The target was an EthD domain-containing protein.

Target sequence: MPDSSTLPTDTTWPVPPKSSRARLLLFVRRKPGLSKEEFREYYYKHHVPSMLAIMPEPKYLKFHLMEINDEINALLESRGAETLKGYDNVMLVEAASWEDLFKIRNDEAFYKARMEDEARFIDVPSVPLPLISIPFLDD

Starting minibinder: MRERIEELRRKLVEHQALVLAAAQAGDTTRTLDAMSEFYAMVINLRAQSDDPADREEIRQLGRDMNDYYDKVA

The structures and effects on binding described here are a prediction model's plausible estimates, and none was measured.

## Variant 1: positions 32, 39 and 46

Changing L to I at position 32, Y to F at position 39 and R to G at position 46 was predicted to weaken binding greatly. In the binder's second helix, L32 had rested against target E41, Y42, K45 and H46, Y39 had hydrogen-bonded to target H46, and R46 to the backbone of target M55 and P56. The variant could not be placed reliably, and the starting design remained the baseline.

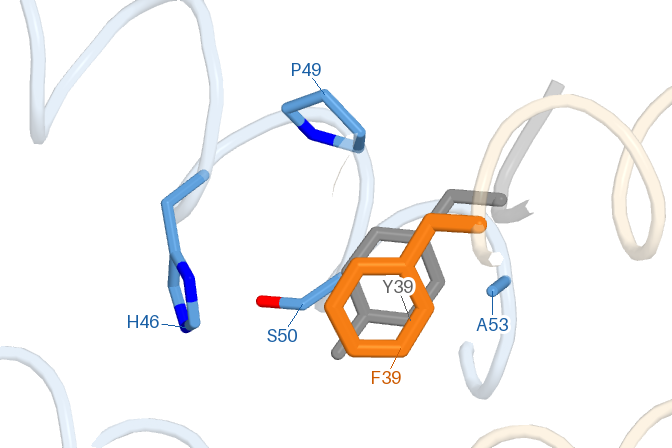
Y to F at binder position 39, with the old side chain gray, the new one orange and target H46, P49, S50 and A53 blue. The close-ups each come from a single predicted structure, whose polar contacts are dashed; the description keeps to bonds found in a majority of the models.

## Variant 2: positions 40 and 69

A to Y at position 40, with Y to F at position 69, ranked higher and became the baseline. Binder A40 had lacked a consistent partner, whereas Y40 reached target P49, and aromatic rings often sit well against proline. In the third helix, F69 kept the contacts with target Y42 and H46 without a hydroxyl. Either edit could have supplied the gain.

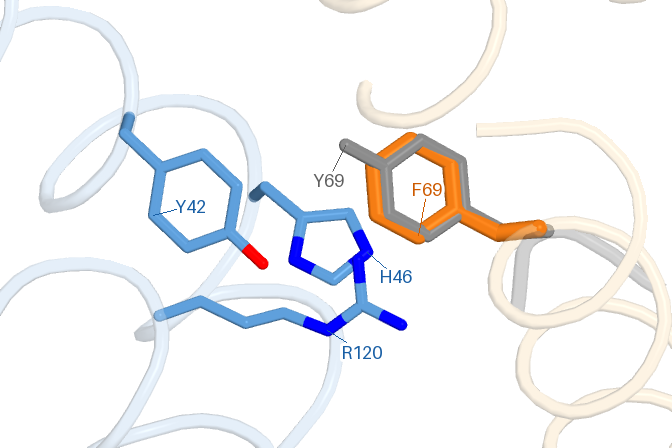
Y to F at position 69, beside target Y42, H46 and R120.

## Variant 3: positions 43 and 55

I to V at position 43 and R to P at position 55 gave a large predicted loss, with no dependable binding geometry. Binder I43 had nestled against target P49, L52 and A53, while R55 had formed a salt bridge with target E57. Valine may have underfilled that patch, and proline may have distorted the third helix as well as removing the charge.

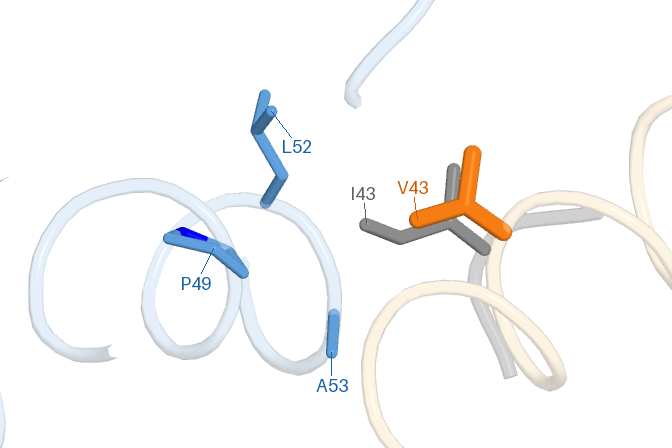
I to V at position 43, overlaid on the earlier pose near target P49, L52 and A53.

## Variant 4: positions 46 and 66

With R to Y at position 46 and N to D at position 66, the design ranked far lower. Binder R46 had hydrogen-bonded to the backbone of target M55 and touched P58, a role that a rigid ring may fill poorly. Binder N66 had only grazed the target. The new complex was too uncertain to show which edit mattered.

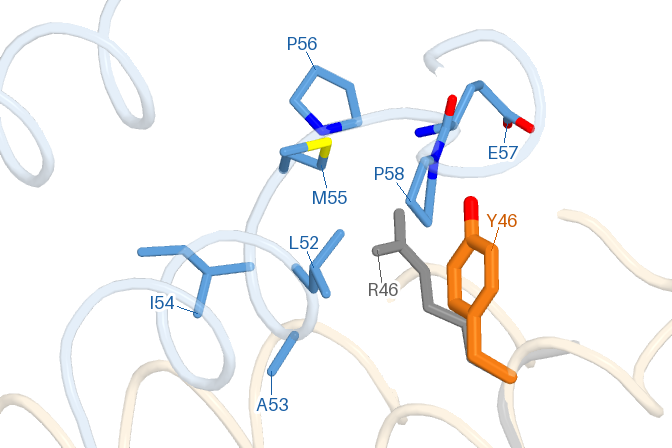
R to Y at position 46, overlaid on the earlier pose along target L52 through P58.

## Variant 5: position 59

R to L at position 59 was far inferior by the score. The arginine had lain along target I54, M55 and P56, hydrogen-bonded to the I54 backbone and paired with D107. Leucine kept only the packing against I54, and binder R46 also lost touch with target P58. This single edit suggested that the site needs arginine's reach and polar tip.

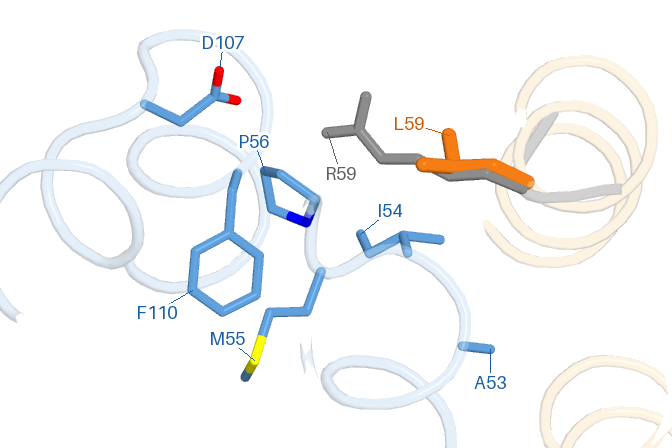
R to L at position 59, with target I54, M55, P56 and D107.

## Variant 6: positions 32 and 69

L to A at position 32 plus F to I at position 69 was predicted to weaken binding sharply. Both old side chains had leaned on target Y42, and neither replacement did. Binder A32 still met target E41 and K45, while I69 merely brushed target H46. Uncovering the target's aromatic patch was a likely cause.

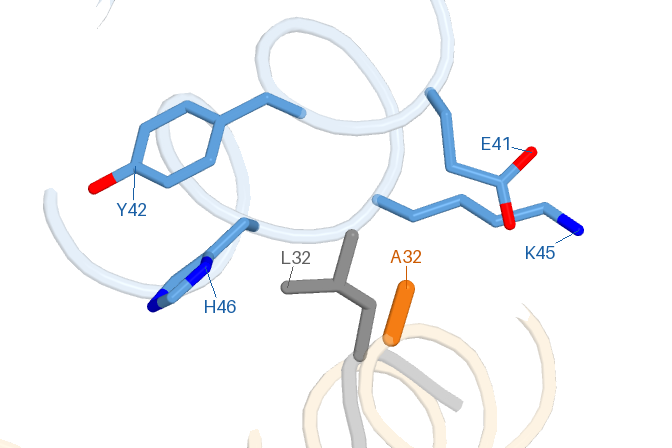
L to A at position 32, facing target E41, Y42, K45 and H46.

## Variant 7: positions 33, 42 and 69

Combining D to E at position 33, V to I at position 42 and F to V at position 69 brought a large predicted loss. Binder D33 had paired with target K45, V42 had touched target A53, and F69 had covered target Y42 and H46. Losing the ring may have hurt, but no trustworthy complex emerged to support that reading.

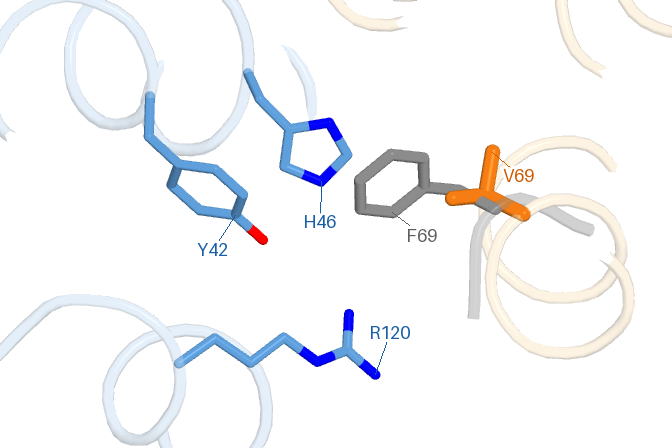
F to V at position 69, with target Y42, H46 and R120.

## Variant 8: positions 39 and 59

Y to F at position 39 together with R to K at position 59 ranked lower. Binder F39 still lay against target P49, S50 and A53 but lost both the hydrogen bond and the packing with H46. Binder K59 touched only target I54, with no backbone hydrogen bond or D107 salt bridge. Both conservative edits thus gave up specific polar contacts.

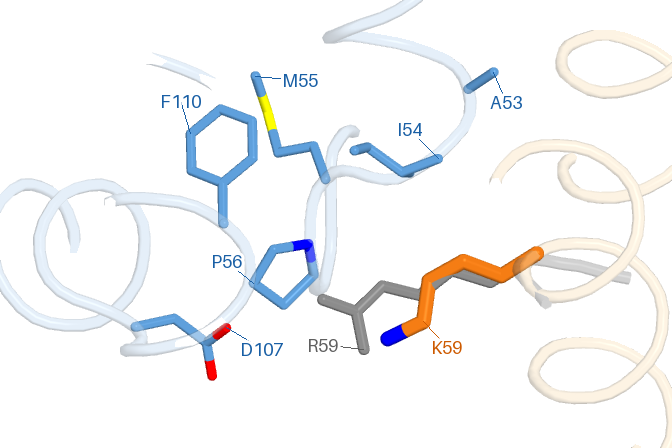
R to K at position 59, near target I54, M55, P56 and D107.

## Variant 9: positions 39 and 59

The variant carrying Y to T at position 39 and R to F at position 59 was far inferior by the score, and its placement was unreliable. Threonine was probably too short to span target H46 to A53 as tyrosine had. Phenylalanine had no way to replace arginine's bonds to the target's I54 backbone and D107.

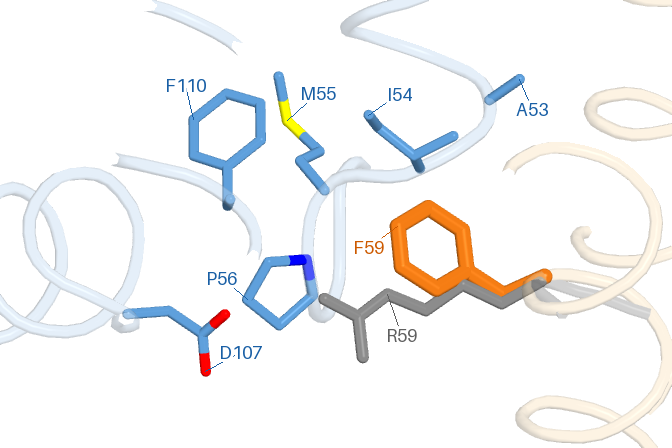
R to F at position 59, superimposed on the earlier pose by target I54, P56 and D107.

## Variant 10: position 33

D to Y at position 33 was predicted to weaken binding. The salt bridge to target K45 disappeared, and the ring only skimmed E41 and K45. Nearby, binder T29 lost its hydrogen bond to target E41, and binder L32 came away from target E41 and K45. The charge pair therefore seemed to help seat this end of the helix.

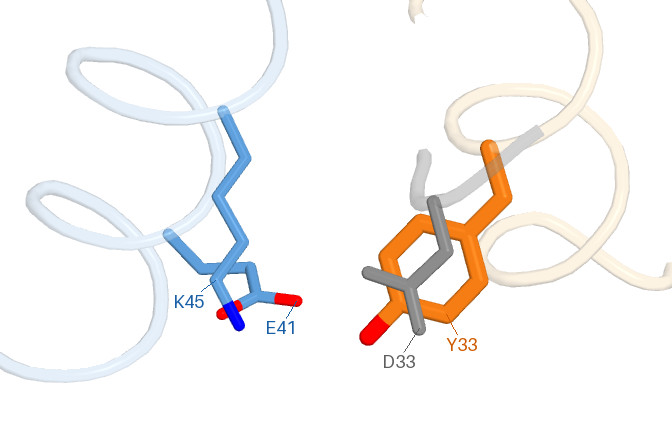
D to Y at position 33, opposite target E41 and K45.

## Variant 11: positions 40 and 59

Y to M at position 40 and R to E at position 59 ranked far lower, without a credible docked structure. The first edit removed the ring that had met target P49. The second put a negative charge where arginine had paired with target D107, so repulsion may have contributed.

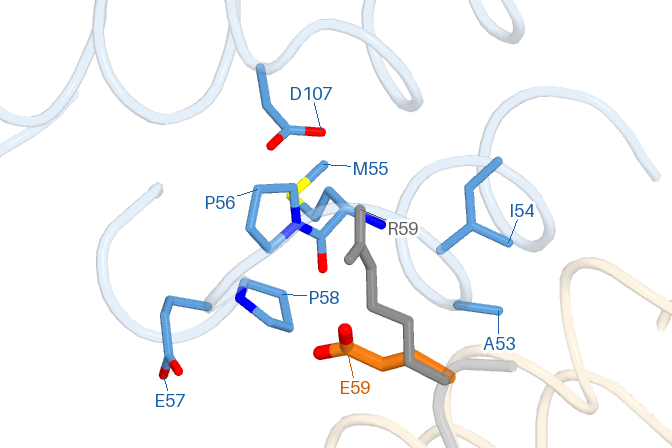
R to E at position 59, overlaid on the earlier pose near target I54, E57 and D107.

## Variant 12: positions 32, 46 and 59

Together, L to F at position 32, R to I at position 46 and R to W at position 59 produced a large predicted loss. Both arginines that had bonded to the target backbone around I54 and M55 became hydrophobic, and a bulkier ring replaced the leucine beside target Y42. No convincing arrangement was found, leaving the individual effects unresolved.

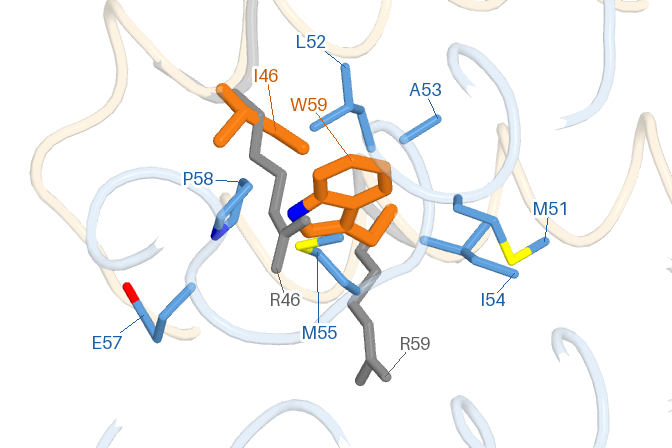
R to W at position 59 and R to I at position 46, superimposed on the earlier pose near target I54, M55 and P58.

## Variant 13: position 35

M to A at position 35 was predicted to strengthen binding greatly, and this variant became the baseline. Methionine had pressed against target H46, which alanine hardly reached. Binder D33 gained packing with target K45, although R59 lost it with target M55 and binder D70 came near the similarly charged target D117. These contacts did not readily explain the gain, though relief of crowding near H46 was one possibility.

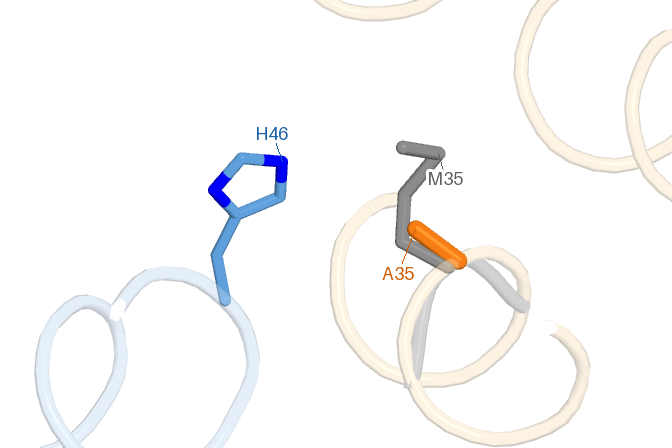
M to A at position 35, next to target H46.

## Variant 14: positions 46, 63 and 70

R to K at position 46, R to I at position 63 and D to M at position 70 made a variant superior by the score, and all three entered the baseline. Binder K46 hydrogen-bonded to the target backbone at L52, A53 and M55, where arginine had used M55 and P56. Exposed carbonyls at a helix end generally suit such a positive group.

Binder I63 kept the contact with target I54 and added A109. Binder M70 removed a negative charge beside target E116 and D117, lay against D117 and made a backbone hydrogen bond with R120. Binder R55 also engaged target E57. No edit could be credited alone.

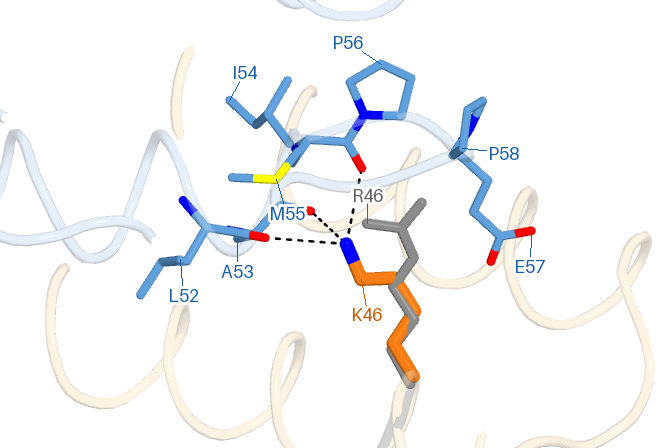
R to K at position 46, with target L52, A53, M55 and P56.

## Variant 15: position 39

On its own, Y to V at position 39 ranked far lower than the new baseline. Tyrosine had hydrogen-bonded to target H46 and spread across H46, P49, S50 and A53, while valine reached only P49. Binder L32, D33 and S36 each lost an interaction with target K45 too, suggesting that the ring anchored the surrounding helix.

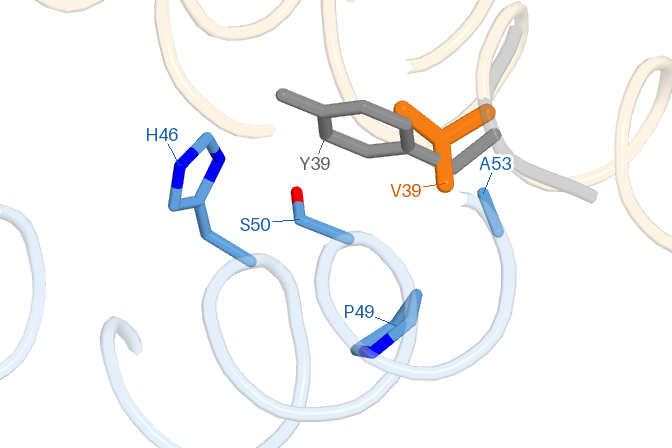
Y to V at position 39, against target H46, P49, S50 and A53.

## Variant 16: positions 39, 59 and 70

Y to F at position 39, R to G at position 59 and M to G at position 70 were jointly predicted to weaken binding severely. Binder F39 again lost target H46, and the glycines made only faint contact, giving up the target D107 salt bridge and D117 packing. Glycine's flexibility may also have loosened the third helix.

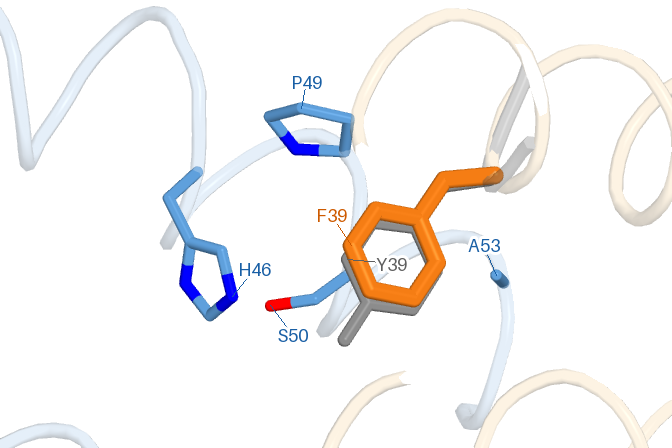
Y to F at position 39, alongside target H46, P49, S50 and A53.

## Variant 17: positions 69 and 70

F to D at position 69 with M to V at position 70 was far inferior by the score. Binder D69 hydrogen-bonded to target H46 but gave up the ring's packing on Y42 and H46. Binder V70 kept the backbone bond with target R120 and lost D117. The new polar contact apparently could not make up for the lost packing.

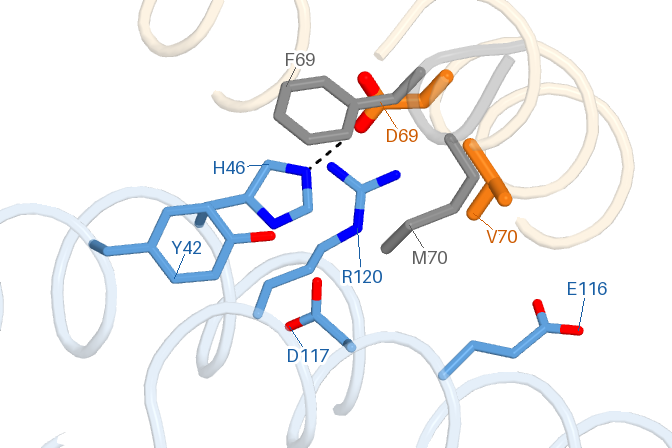
F to D at position 69 and M to V at position 70, with target Y42, H46, D117 and R120.

## Variant 18: position 70

M to K at position 70 left the ranking essentially unchanged, so the baseline kept methionine. Lysine retained the backbone bond with target R120 and formed a salt bridge with E116. However, it sat near the positive target K112, which lost its salt bridge to binder D67. These effects may have cancelled out.

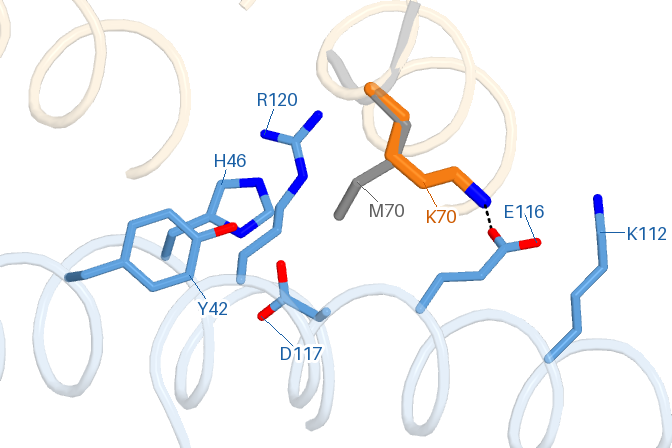
M to K at position 70, among target K112, E116, D117 and R120.

## Variant 19: positions 42 and 43

V to F at position 42 and I to L at position 43 led to a large predicted loss and a different binding mode. Both old residues had touched target A53, with I43 also meeting P49 and L52. Now F42 met target P125 and V127, and L43 met target F27, Y87 and V127. The original site may not have accommodated the new shapes.

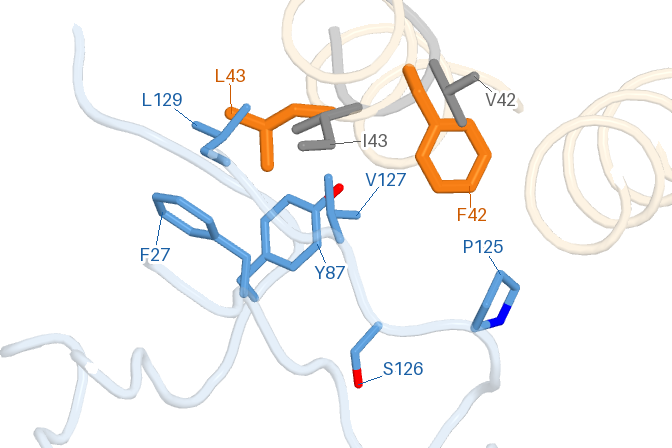
V to F at position 42 and I to L at position 43, with the old binder overlaid on the new pose near target F27, Y87, P125 and V127.

## The resulting design

Variant 14 was the best overall and ranked far higher than the start. It carried A to Y at position 40, Y to F at position 69, M to A at position 35, R to K at position 46, R to I at position 63 and D to M at position 70.

Final sequence: MRERIEELRRKLVEHQALVLAAAQAGDTTRTLDAASEFYYMVINLKAQSDDPADREEIRQLGIDMNDYFMKVA

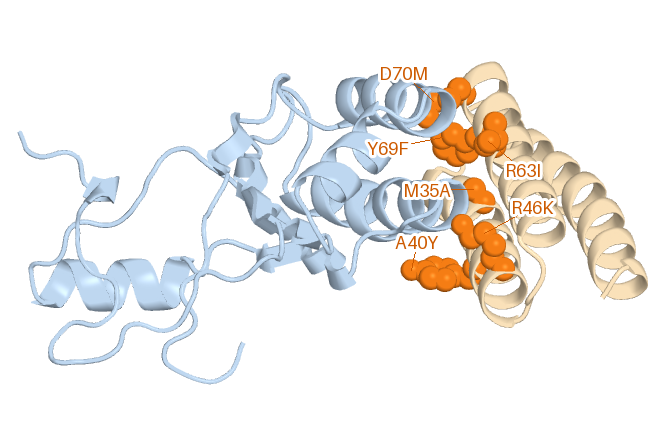
The final complex, with the target pale blue, the binder pale orange and side chains that differ from the start as orange spheres.

On the binder's second helix, the predictions favored tyrosine at 39, with its ring across target P49 to A53 and its hydroxyl at H46. Around it they favored a small residue at 35 and aspartate at 33 to pair with target K45. The best design also used L32, Y40, V42 and I43 for packing and K46 to bond to the target backbone, though these were varied only alongside other edits.

On the third helix, the predictions favored arginine at 59 for the target's I54 backbone and D107. Combined edits also pointed to isoleucine at 63 and a ring at 69 against target Y42 and H46, while position 70 took methionine or lysine about equally well. The predictions argued against shrinking binder position 39, replacing R59 or giving up the D33 salt bridge, and more tentatively against extra bulk at 42, an acid at 70, and proline or glycine within the interface helices.